Design review of an antibody Fv against the REM-1 domain of protein kinase C-like 2

The target was the REM-1 domain of protein kinase C-like 2 from Schizosaccharomyces pombe. Its site was a helical surface where basic and acidic side chains bordered a patch of nonpolar ones.

Target sequence: NYDTPLTISKISFLLQQLEFKLSVEEQYRKGIEKMAKLYEREHDRRSIAEAEKKYVESAQKITLLKQALKRYHDLHIE

Starting Fv: VH: QVQLVQSGAEVKKPGASVKVSCKASGYTYRAAPMHWVRQAPGQGLEWMGYIIRKLGETKYNEKFKGKATMTSDTSASTAYMELSSLRSDDTAVYYCARGPSISHYFHYWGQGTTVTVSS VL: DIVMTQSPSTLSASVGDRVTITCKASQSVDDDLAWYQQKPGKAPKLLISDADNLESGVPSRFSGSGSGTEFTLTISSLQPDDFATYFCQQDEDPPLTFGQGTKLEIK

Structure prediction before any mutation:
Amino acid sequence: NYDTPLTISKISFLLQQLEFKLSVEEQYRKGIEKMAKLYEREHDRRSIAEAEKKYVESAQKITLLKQALKRYHDLHIE
Amino acid sequence: QVQLVQSGAEVKKPGASVKVSCKASGYTYRAAPMHWVRQAPGQGLEWMGYIIRKLGETKYNEKFKGKATMTSDTSASTAYMELSSLRSDDTAVYYCARGPSISHYFHYWGQGTTVTVSS
Amino acid sequence: DIVMTQSPSTLSASVGDRVTITCKASQSVDDDLAWYQQKPGKAPKLLISDADNLESGVPSRFSGSGSGTEFTLTISSLQPDDFATYFCQQDEDPPLTFGQGTKLEIK
Repeated sequence: NYDTPLTISKISFLLQQLEFKLSVEEQYRKGIEKMAKLYEREHDRRSIAEAEKKYVESAQKITLLKQALKRYHDLHIE
Repeated sequence: QVQLVQSGAEVKKPGASVKVSCKASGYTYRAAPMHWVRQAPGQGLEWMGYIIRKLGETKYNEKFKGKATMTSDTSASTAYMELSSLRSDDTAVYYCARGPSISHYFHYWGQGTTVTVSS
Repeated sequence: DIVMTQSPSTLSASVGDRVTITCKASQSVDDDLAWYQQKPGKAPKLLISDADNLESGVPSRFSGSGSGTEFTLTISSLQPDDFATYFCQQDEDPPLTFGQGTKLEIK
């Protein structure tokens, strides 16, 4: 549903913003993986469970960001 | 403790496909990746990629894209790897491996599945 | 891809010797390095994680050191059970990569 057309420059700006957010979230996910190494080494089950929860939440955000990027990319090409 | 048990050895002809299974038992985190590692005869170890069933996520080593397809069945705690269009240089031992949670060190290994491709 | 290079490729030593195996990364992997032992016909076994963390159940004669691009695995007093091939592995950046292996032969 495309009520008011976004200009090409507005779509390009949104794509840039989404790409930046995706990059930040991917770095955050990598950070969670590194922290999990410390918790695993210490057998800290509570911290491992919290890290897993944040890892899943971050992965879900990454999926949504990738879907949004694809949608706007398809609009930009049209 | 996590135990990984793989399916038995396979002998295949060139052009065929093979599907290797890896069943995890014991306590496991559902978002933990299951990795696949190959070892050709007399060779070192090569990382092939991983699958995270909870997330529906796969990551492949570019070398094996198009060759390997990783899937999983969460209800049976089983990961699968299918190799297509087999060639003689696909002859190797294939291991599944994982850590205790989301990190990427391999604390647990399957016993290995030997796939032999010969004419 | 981060290339992991081990030296030596083959090492011959006697029971009781102190041996050192080196692993060099083509770029920094911080402390994200593991060492594995593999005996013929068996799956690899994790010995050392995070460059210097001795895993549970691994004999104390094994130790690891290093950071960044250069790492060592040391066996302080070689035992007959230590005959095996040893691999380093980085997990700093995908694709995860292993060194080519060091075969340790007991004289």

Numbering runs sequentially along each chain. Every structure, gain, loss and tie described here was estimated by computation, and none was measured.

In the starting model, light-chain acids paired with target K30, K34, K37 and R41. The heavy-chain loop CDR-H3 gathered around target E40 and reached A36 and Y55. CDR-H1 lay against target I48 and E52, while CDR-H2 met target R29, V56 and A59. Each variant was built on and compared with the incumbent, the best design up to that point.

1. Heavy-chain R to N at position 30 and L to F at position 55 left predicted binding about the same. The phenylalanine kept the leucine's contacts with target V56 and A59 and added Q60, but position 30 lost its backbone hydrogen bond to target E52. Gains and losses may have cancelled, and the starting design remained the incumbent.

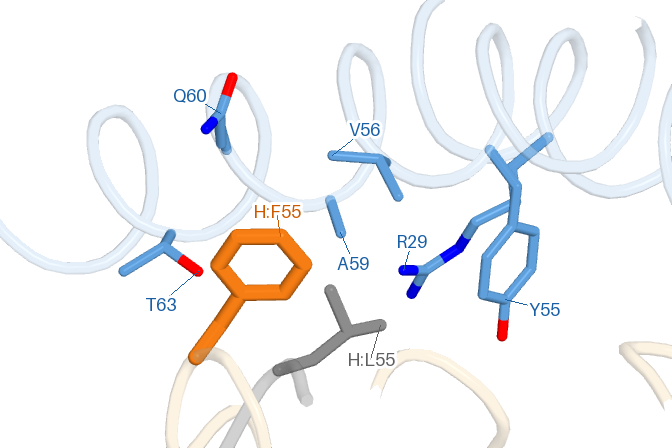
Heavy-chain L to F at position 55 near target V56, A59 and Q60, with the old side chain gray, the new one orange and target residues blue. In every panel, a dashed line is a polar contact in that particular model; some don't hold up in repeat predictions, and the text doesn't count them.

2. Heavy-chain E to W at position 57 with light-chain N to Q at position 53 was strongly disfavored by the calculation. The glutamate had formed a salt bridge with target R29, and the asparagine a hydrogen bond with target R41. The variant could not be placed reliably on the target, so no new contacts could explain the result.

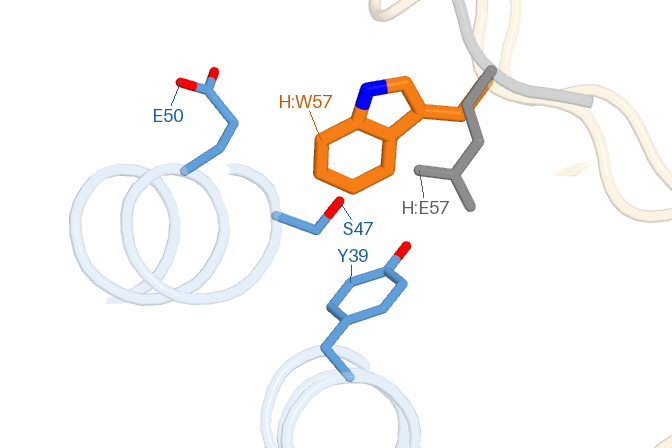
Heavy-chain E to W at position 57, with the old binder overlaid on the new pose and target Y39, S47 and E50 drawn.

3. Heavy-chain P to L at position 100 was predicted to strengthen binding and was carried forward. Both side chains rested against target E40, but light-chain D50 now touched target K37, and light-chain D52 paired with target R41. Removing proline's backbone constraint may have let the loop and its neighbors settle more favorably.

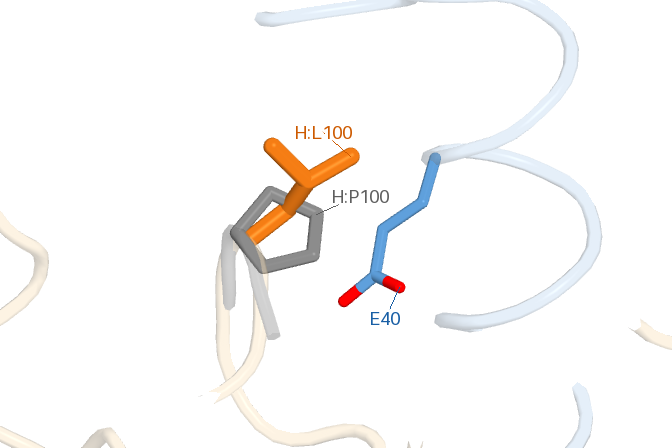
Heavy-chain P to L at position 100 beside target E40.

4. Heavy-chain I to F at position 102 made little difference to the calculation and was not kept. The ring retained target A36 and Y55, exchanged I32 for A51 and E52, and came with a backbone hydrogen bond to target E40. Light-chain D30 and D52 lost their salt bridges, possibly offsetting the new packing.

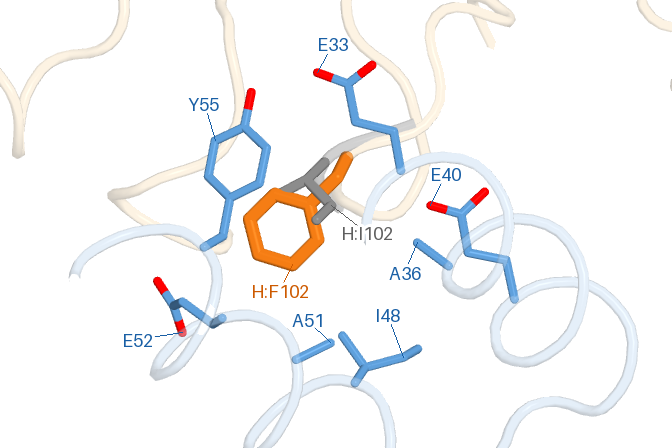
Heavy-chain I to F at position 102 among target A36, A51, E52 and Y55.

5. Heavy-chain Y to F at position 29, K to A at position 54 and I to F at position 102, with light-chain N to T at position 53, were predicted to weaken binding. Heavy-chain F102 spread over more of the target, while heavy-chain F29 and light-chain T53 kept their predecessors' packing. The short alanine no longer reached target V56, and heavy-chain S103 lost its backbone hydrogen bond to target E40. Either loss could have contributed.

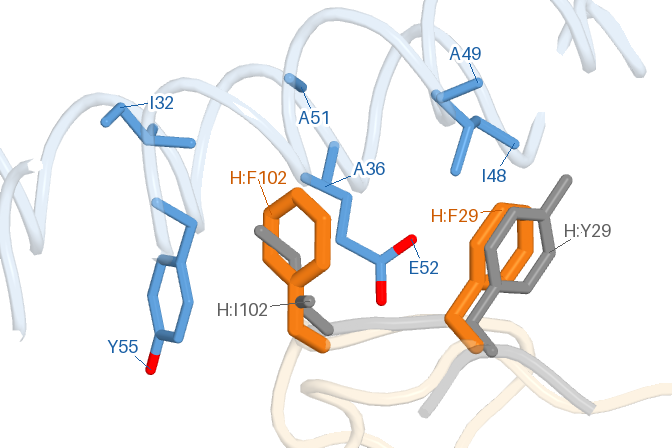
Heavy-chain I to F at position 102 and Y to F at position 29, with target A36, I48, E52 and Y55.

6. Heavy-chain G to S at position 99, S to G at position 101 and I to L at position 102, plus light-chain N to T at position 53, were disfavored by the calculation. Glycine preserved the backbone hydrogen bond to target E40 but gave up serine's side-chain bond and packing there. The leucine still met target A36 and Y55. The missing hydroxyl was a plausible cost, though it was not tested alone.

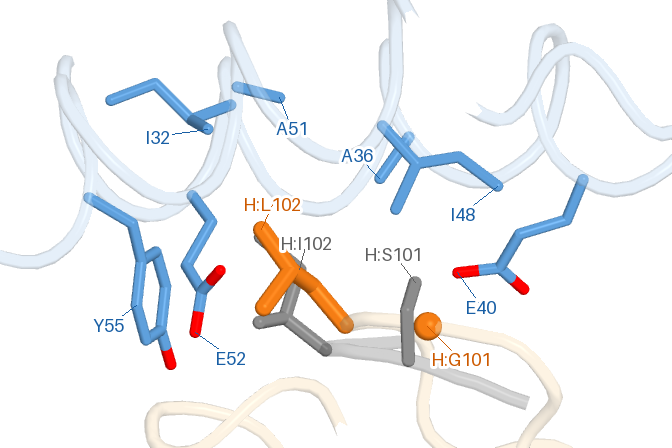
Heavy-chain I to L at position 102 and S to G at position 101, with target A36, E40 and Y55.

7. With heavy-chain K to L at position 54, E to D at position 57, I to S at position 102 and H to N at position 104, predicted binding weakened sharply. The Fv adopted a different pose. The shorter acid made no salt bridge to target R29, and the serine only grazed target K30 and E33, whereas isoleucine had sat against I32, A36 and Y55. A nonpolar anchor had probably been lost.

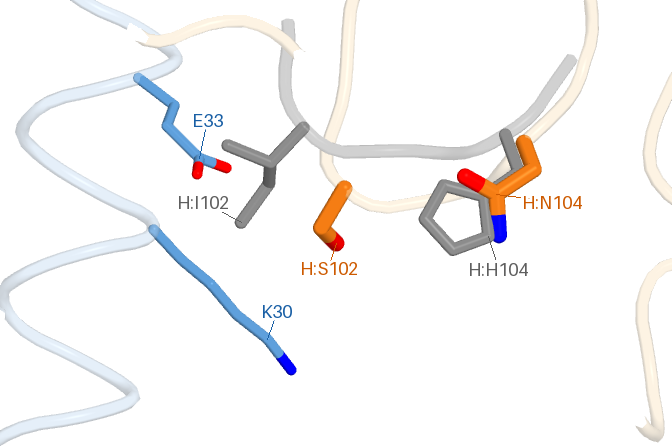
Heavy-chain I to S at position 102 and H to N at position 104 near target K30 and E33, with the old binder overlaid on the new pose.

8. Heavy-chain Y to Q at position 29 and light-chain D to W at position 50 were together disfavored by the calculation. Glutamine held target E52 but lost the tyrosine's contact with I48. Tryptophan lay against target L38 and R41, whereas aspartate had touched K37. Reduced packing or the removal of an acid beside basic residues could have been responsible.

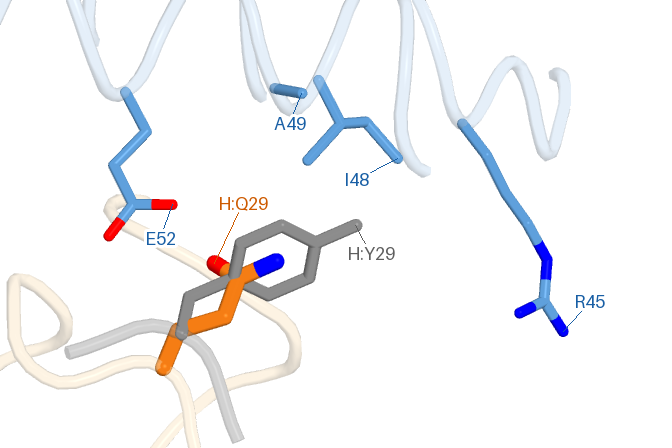
Heavy-chain Y to Q at position 29 near target I48 and E52.

9. Heavy-chain Y to R at position 105 with light-chain N to Y at position 53 was slightly favored by the calculation and became the incumbent. Arginine preserved the packing against target K37 and added a salt bridge to E40, while the new tyrosine stayed against target R41. The charge pair was a reasonable source of the small gain, but the changes were not separated.

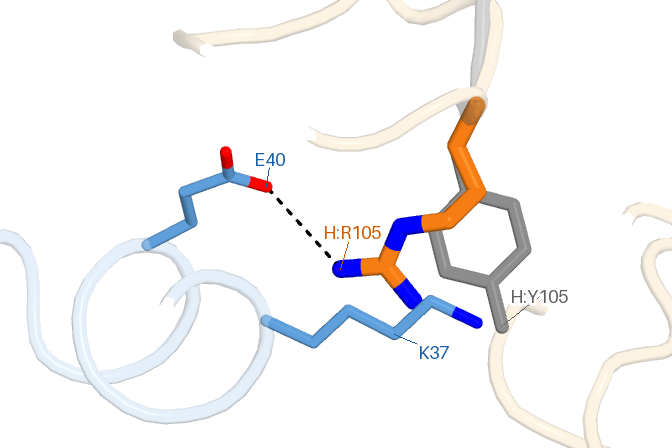
Heavy-chain Y to R at position 105 with target K37 and E40.

10. Heavy-chain A to H at position 31 and I to F at position 102 were predicted to weaken binding. Histidine reached target V56 and bonded to E52 through its side chain, replacing a backbone bond. The phenylalanine lacked isoleucine's contact with target A51. Heavy-chain Y29 and R30 both let go of target E52, suggesting that CDR-H1 sat less well.

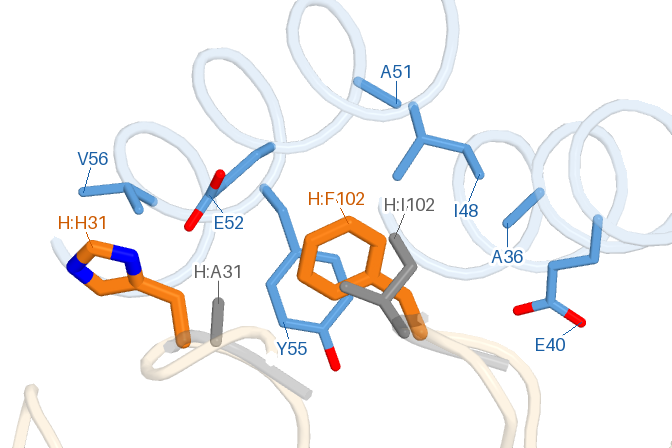
Heavy-chain I to F at position 102 and A to H at position 31, with target E52, Y55 and V56.

11. Light-chain D to G at position 93 was neutral in the calculation and was not adopted. In the incumbent the aspartate only brushed target K30, so there was apparently little to lose when glycine made no lasting contact. Nearby, light-chain D31 replaced light-chain E92 as a partner for target K34.

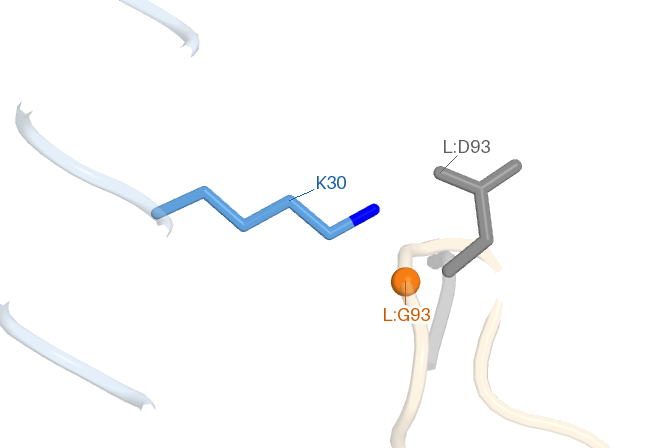
Light-chain D to G at position 93 near target K30.

12. After heavy-chain L to R at position 100 and light-chain E to Q at position 92, predicted binding was essentially unchanged, and the incumbent stood. Arginine kept leucine's packing against target E40 and reached H43, but formed no salt bridge. Glutamine gave up the bridges to target K30 and K34, which paired with light-chain D93 and D31 respectively, perhaps in compensation.

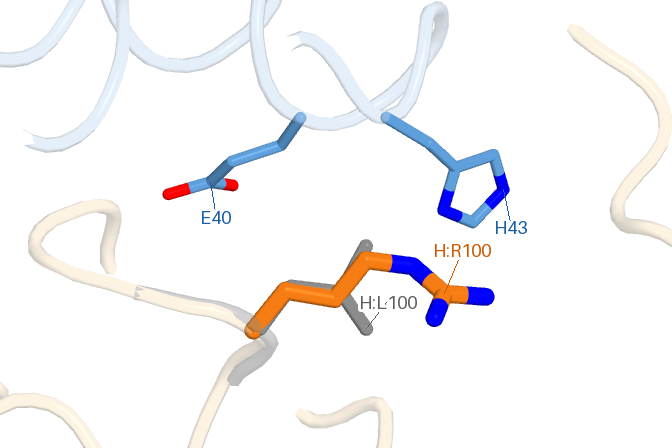
Heavy-chain L to R at position 100 with target E40 and H43.

13. Heavy-chain I to V at position 52, L to F at position 55 and E to Y at position 57, with light-chain D to E at position 50, were slightly disfavored by the calculation. Valine settled against target Y55, and the longer light-chain acid bridged target K37 as well as R41. However, phenylalanine lost leucine's contact with target A59, and tyrosine replaced the salt bridge to target R29 with a hydrogen bond. Those costs may have narrowly outweighed the gains.

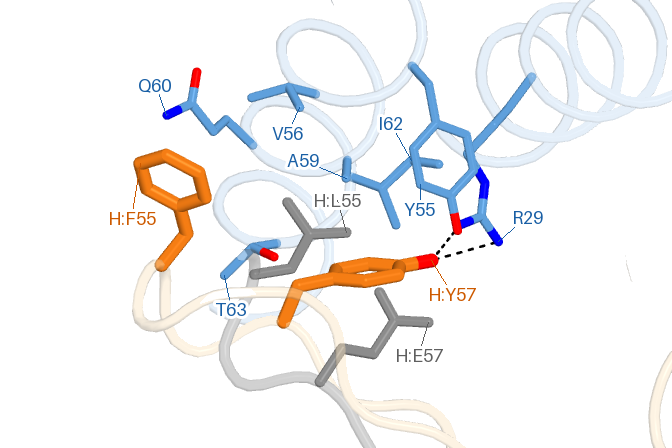
Heavy-chain E to Y at position 57 and L to F at position 55, with target R29, V56 and A59.

14. Heavy-chain A to Y at position 32, combined with light-chain D to W at position 30, D to Y at position 32 and Y to E at position 53, was predicted to weaken binding greatly. The aspartates' salt bridges to target K34 and K37 disappeared, and uncharged rings were probably poor substitutes beside lysines. Heavy-chain Y32 bonded to target E52 and light-chain E53 paired with target R41, but heavy-chain Y29 lost its packing against target I48 and E52.

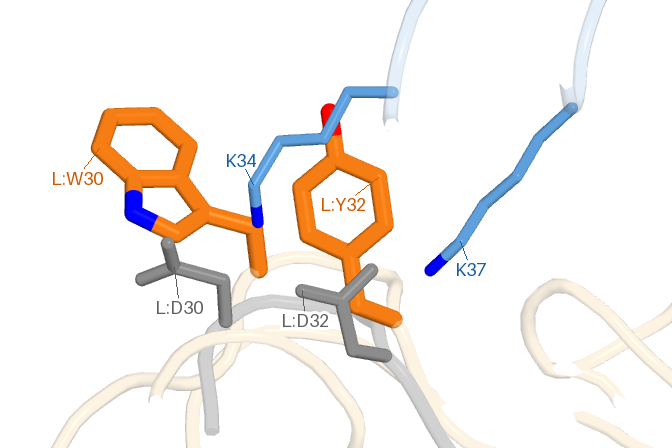
Light-chain D to Y at position 32 and D to W at position 30, with target K34 and K37.

15. Heavy-chain I to F at position 102 with light-chain V to I at position 29 was neither favored nor disfavored, and was set aside. Phenylalanine reproduced isoleucine's contacts with target A36, E40, A51, E52 and Y55. The light-chain position had no stable contact before or after, consistent with the tie.

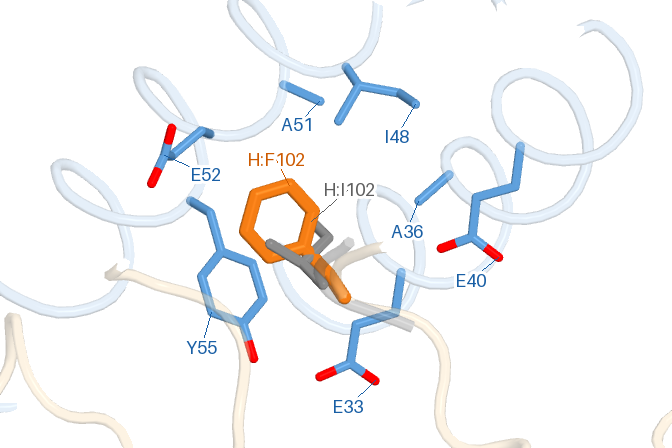
Heavy-chain I to F at position 102 with target A36, E40, A51, E52 and Y55.

16. Heavy-chain A to H at position 31, I to V at position 52, L to V at position 55 and I to F at position 102 were predicted to strengthen binding, and all entered the incumbent. Histidine kept the backbone bond to target E52 and added V56, while phenylalanine lay against target I48, E52 and Y55. Heavy-chain V52 pressed against target Y55, which isoleucine had only grazed, and heavy-chain V55 met target A59 and Q60. The histidine and phenylalanine without the valines had been disfavored in variant 10, so the smaller CDR-H2 side chains may have made room for them.

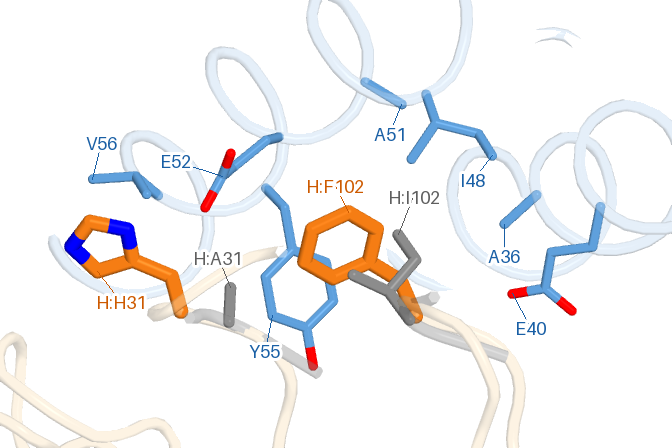
Heavy-chain I to F at position 102 and A to H at position 31, with target I48, E52, Y55 and V56.

17. Heavy-chain R to K at position 30 and S to H at position 101, with light-chain D to Y at position 32 and Y to Q at position 53, were heavily disfavored by the calculation. Histidine maintained the bonds to target E40, but lysine lost the backbone bond to target E52. In the light chain, tyrosine forfeited the salt bridge to target K37, and glutamine scarcely reached target R41. With losses so widespread, no single change could be blamed.

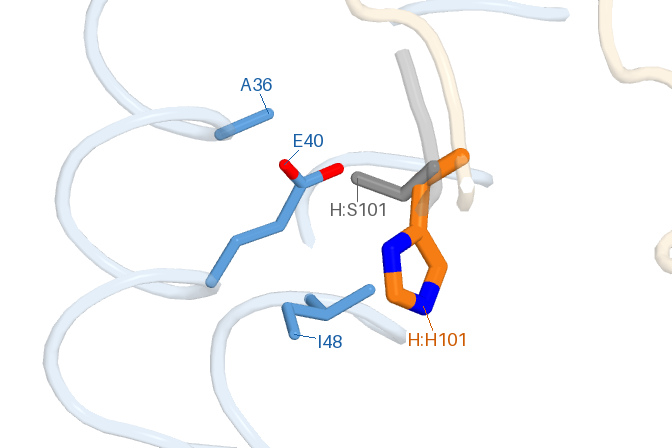
Heavy-chain S to H at position 101 with target A36, E40 and I48.

18. Heavy-chain H to K at position 31 left predicted binding level with the incumbent, which was retained. Lysine still touched target V56 but lost the packing and backbone bond to E52. The contacts did not explain the tie, although they suggested that this position's hold on target E52 was dispensable.

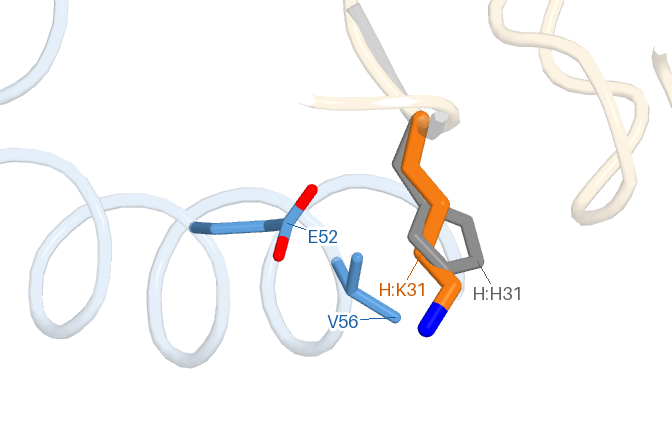
Heavy-chain H to K at position 31 near target E52 and V56.

19. Heavy-chain V to I at position 52 and S to H at position 101 were predicted to weaken binding. Isoleucine still met target Y55, and histidine kept serine's bonds to target E40 while reaching I48. Elsewhere, heavy-chain H31, Y50 and F102 lost hydrogen bonds to target E52, R29 and E40 respectively. Extra bulk at either position may have displaced these neighbors.

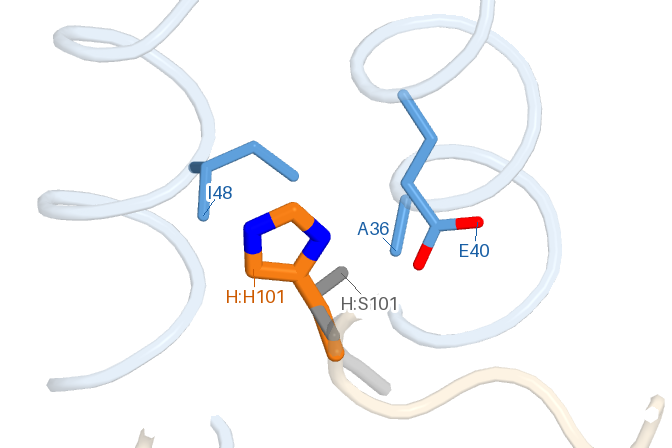
Heavy-chain S to H at position 101 beside target A36, E40 and I48.

Variant 16 was the best design overall, strongly favored over the start by the calculation and with a confidently predicted interface. It carried the changes from variants 3, 9 and 16: heavy-chain H31, V52, V55, L100, F102 and R105, and light-chain Y53.

Final Fv: VH: QVQLVQSGAEVKKPGASVKVSCKASGYTYRHAPMHWVRQAPGQGLEWMGYIVRKVGETKYNEKFKGKATMTSDTSASTAYMELSSLRSDDTAVYYCARGLSFSHRFHYWGQGTTVTVSS VL: DIVMTQSPSTLSASVGDRVTITCKASQSVDDDLAWYQQKPGKAPKLLISDADYLESGVPSRFSGSGSGTEFTLTISSLQPDDFATYFCQQDEDPPLTFGQGTKLEIK

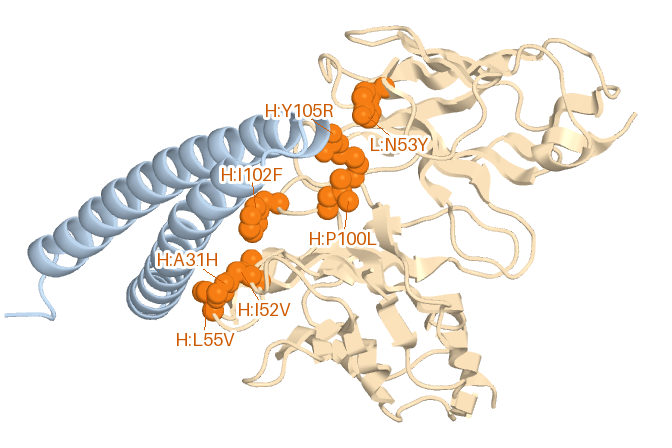
The whole final complex, with the target pale blue, the binder pale orange and side chains that differ from the start as orange spheres.

The predictions favored a CDR-H3 that surrounded target E40, with small hydroxyl side chains at heavy-chain 101 and 103, leucine over proline at 100 and, more tentatively, arginine at 105. The leucine was the only change favored on its own. At heavy-chain 102 they favored a substantial nonpolar side chain against target Y55, with isoleucine and phenylalanine about equal when exchanged alone. Rings at heavy-chain 31 and 102 were favored together only alongside compact valines at 52 and 55. An aromatic residue at heavy-chain 29 covered target I48 and E52.

Along the target's basic stretch, the predictions favored acids: heavy-chain E57 opposite target R29, and light-chain D32 and D50 opposite target K37 and R41. Light-chain D91 also paired with target K37 but was never varied, while the acids at light-chain 92 and 93 could each be spared. The changes to avoid, all inferred from combined variants, were aromatic replacements for heavy-chain E57 or light-chain D32 and D50, a small polar residue at heavy-chain 102, and glycine or histidine at heavy-chain 101.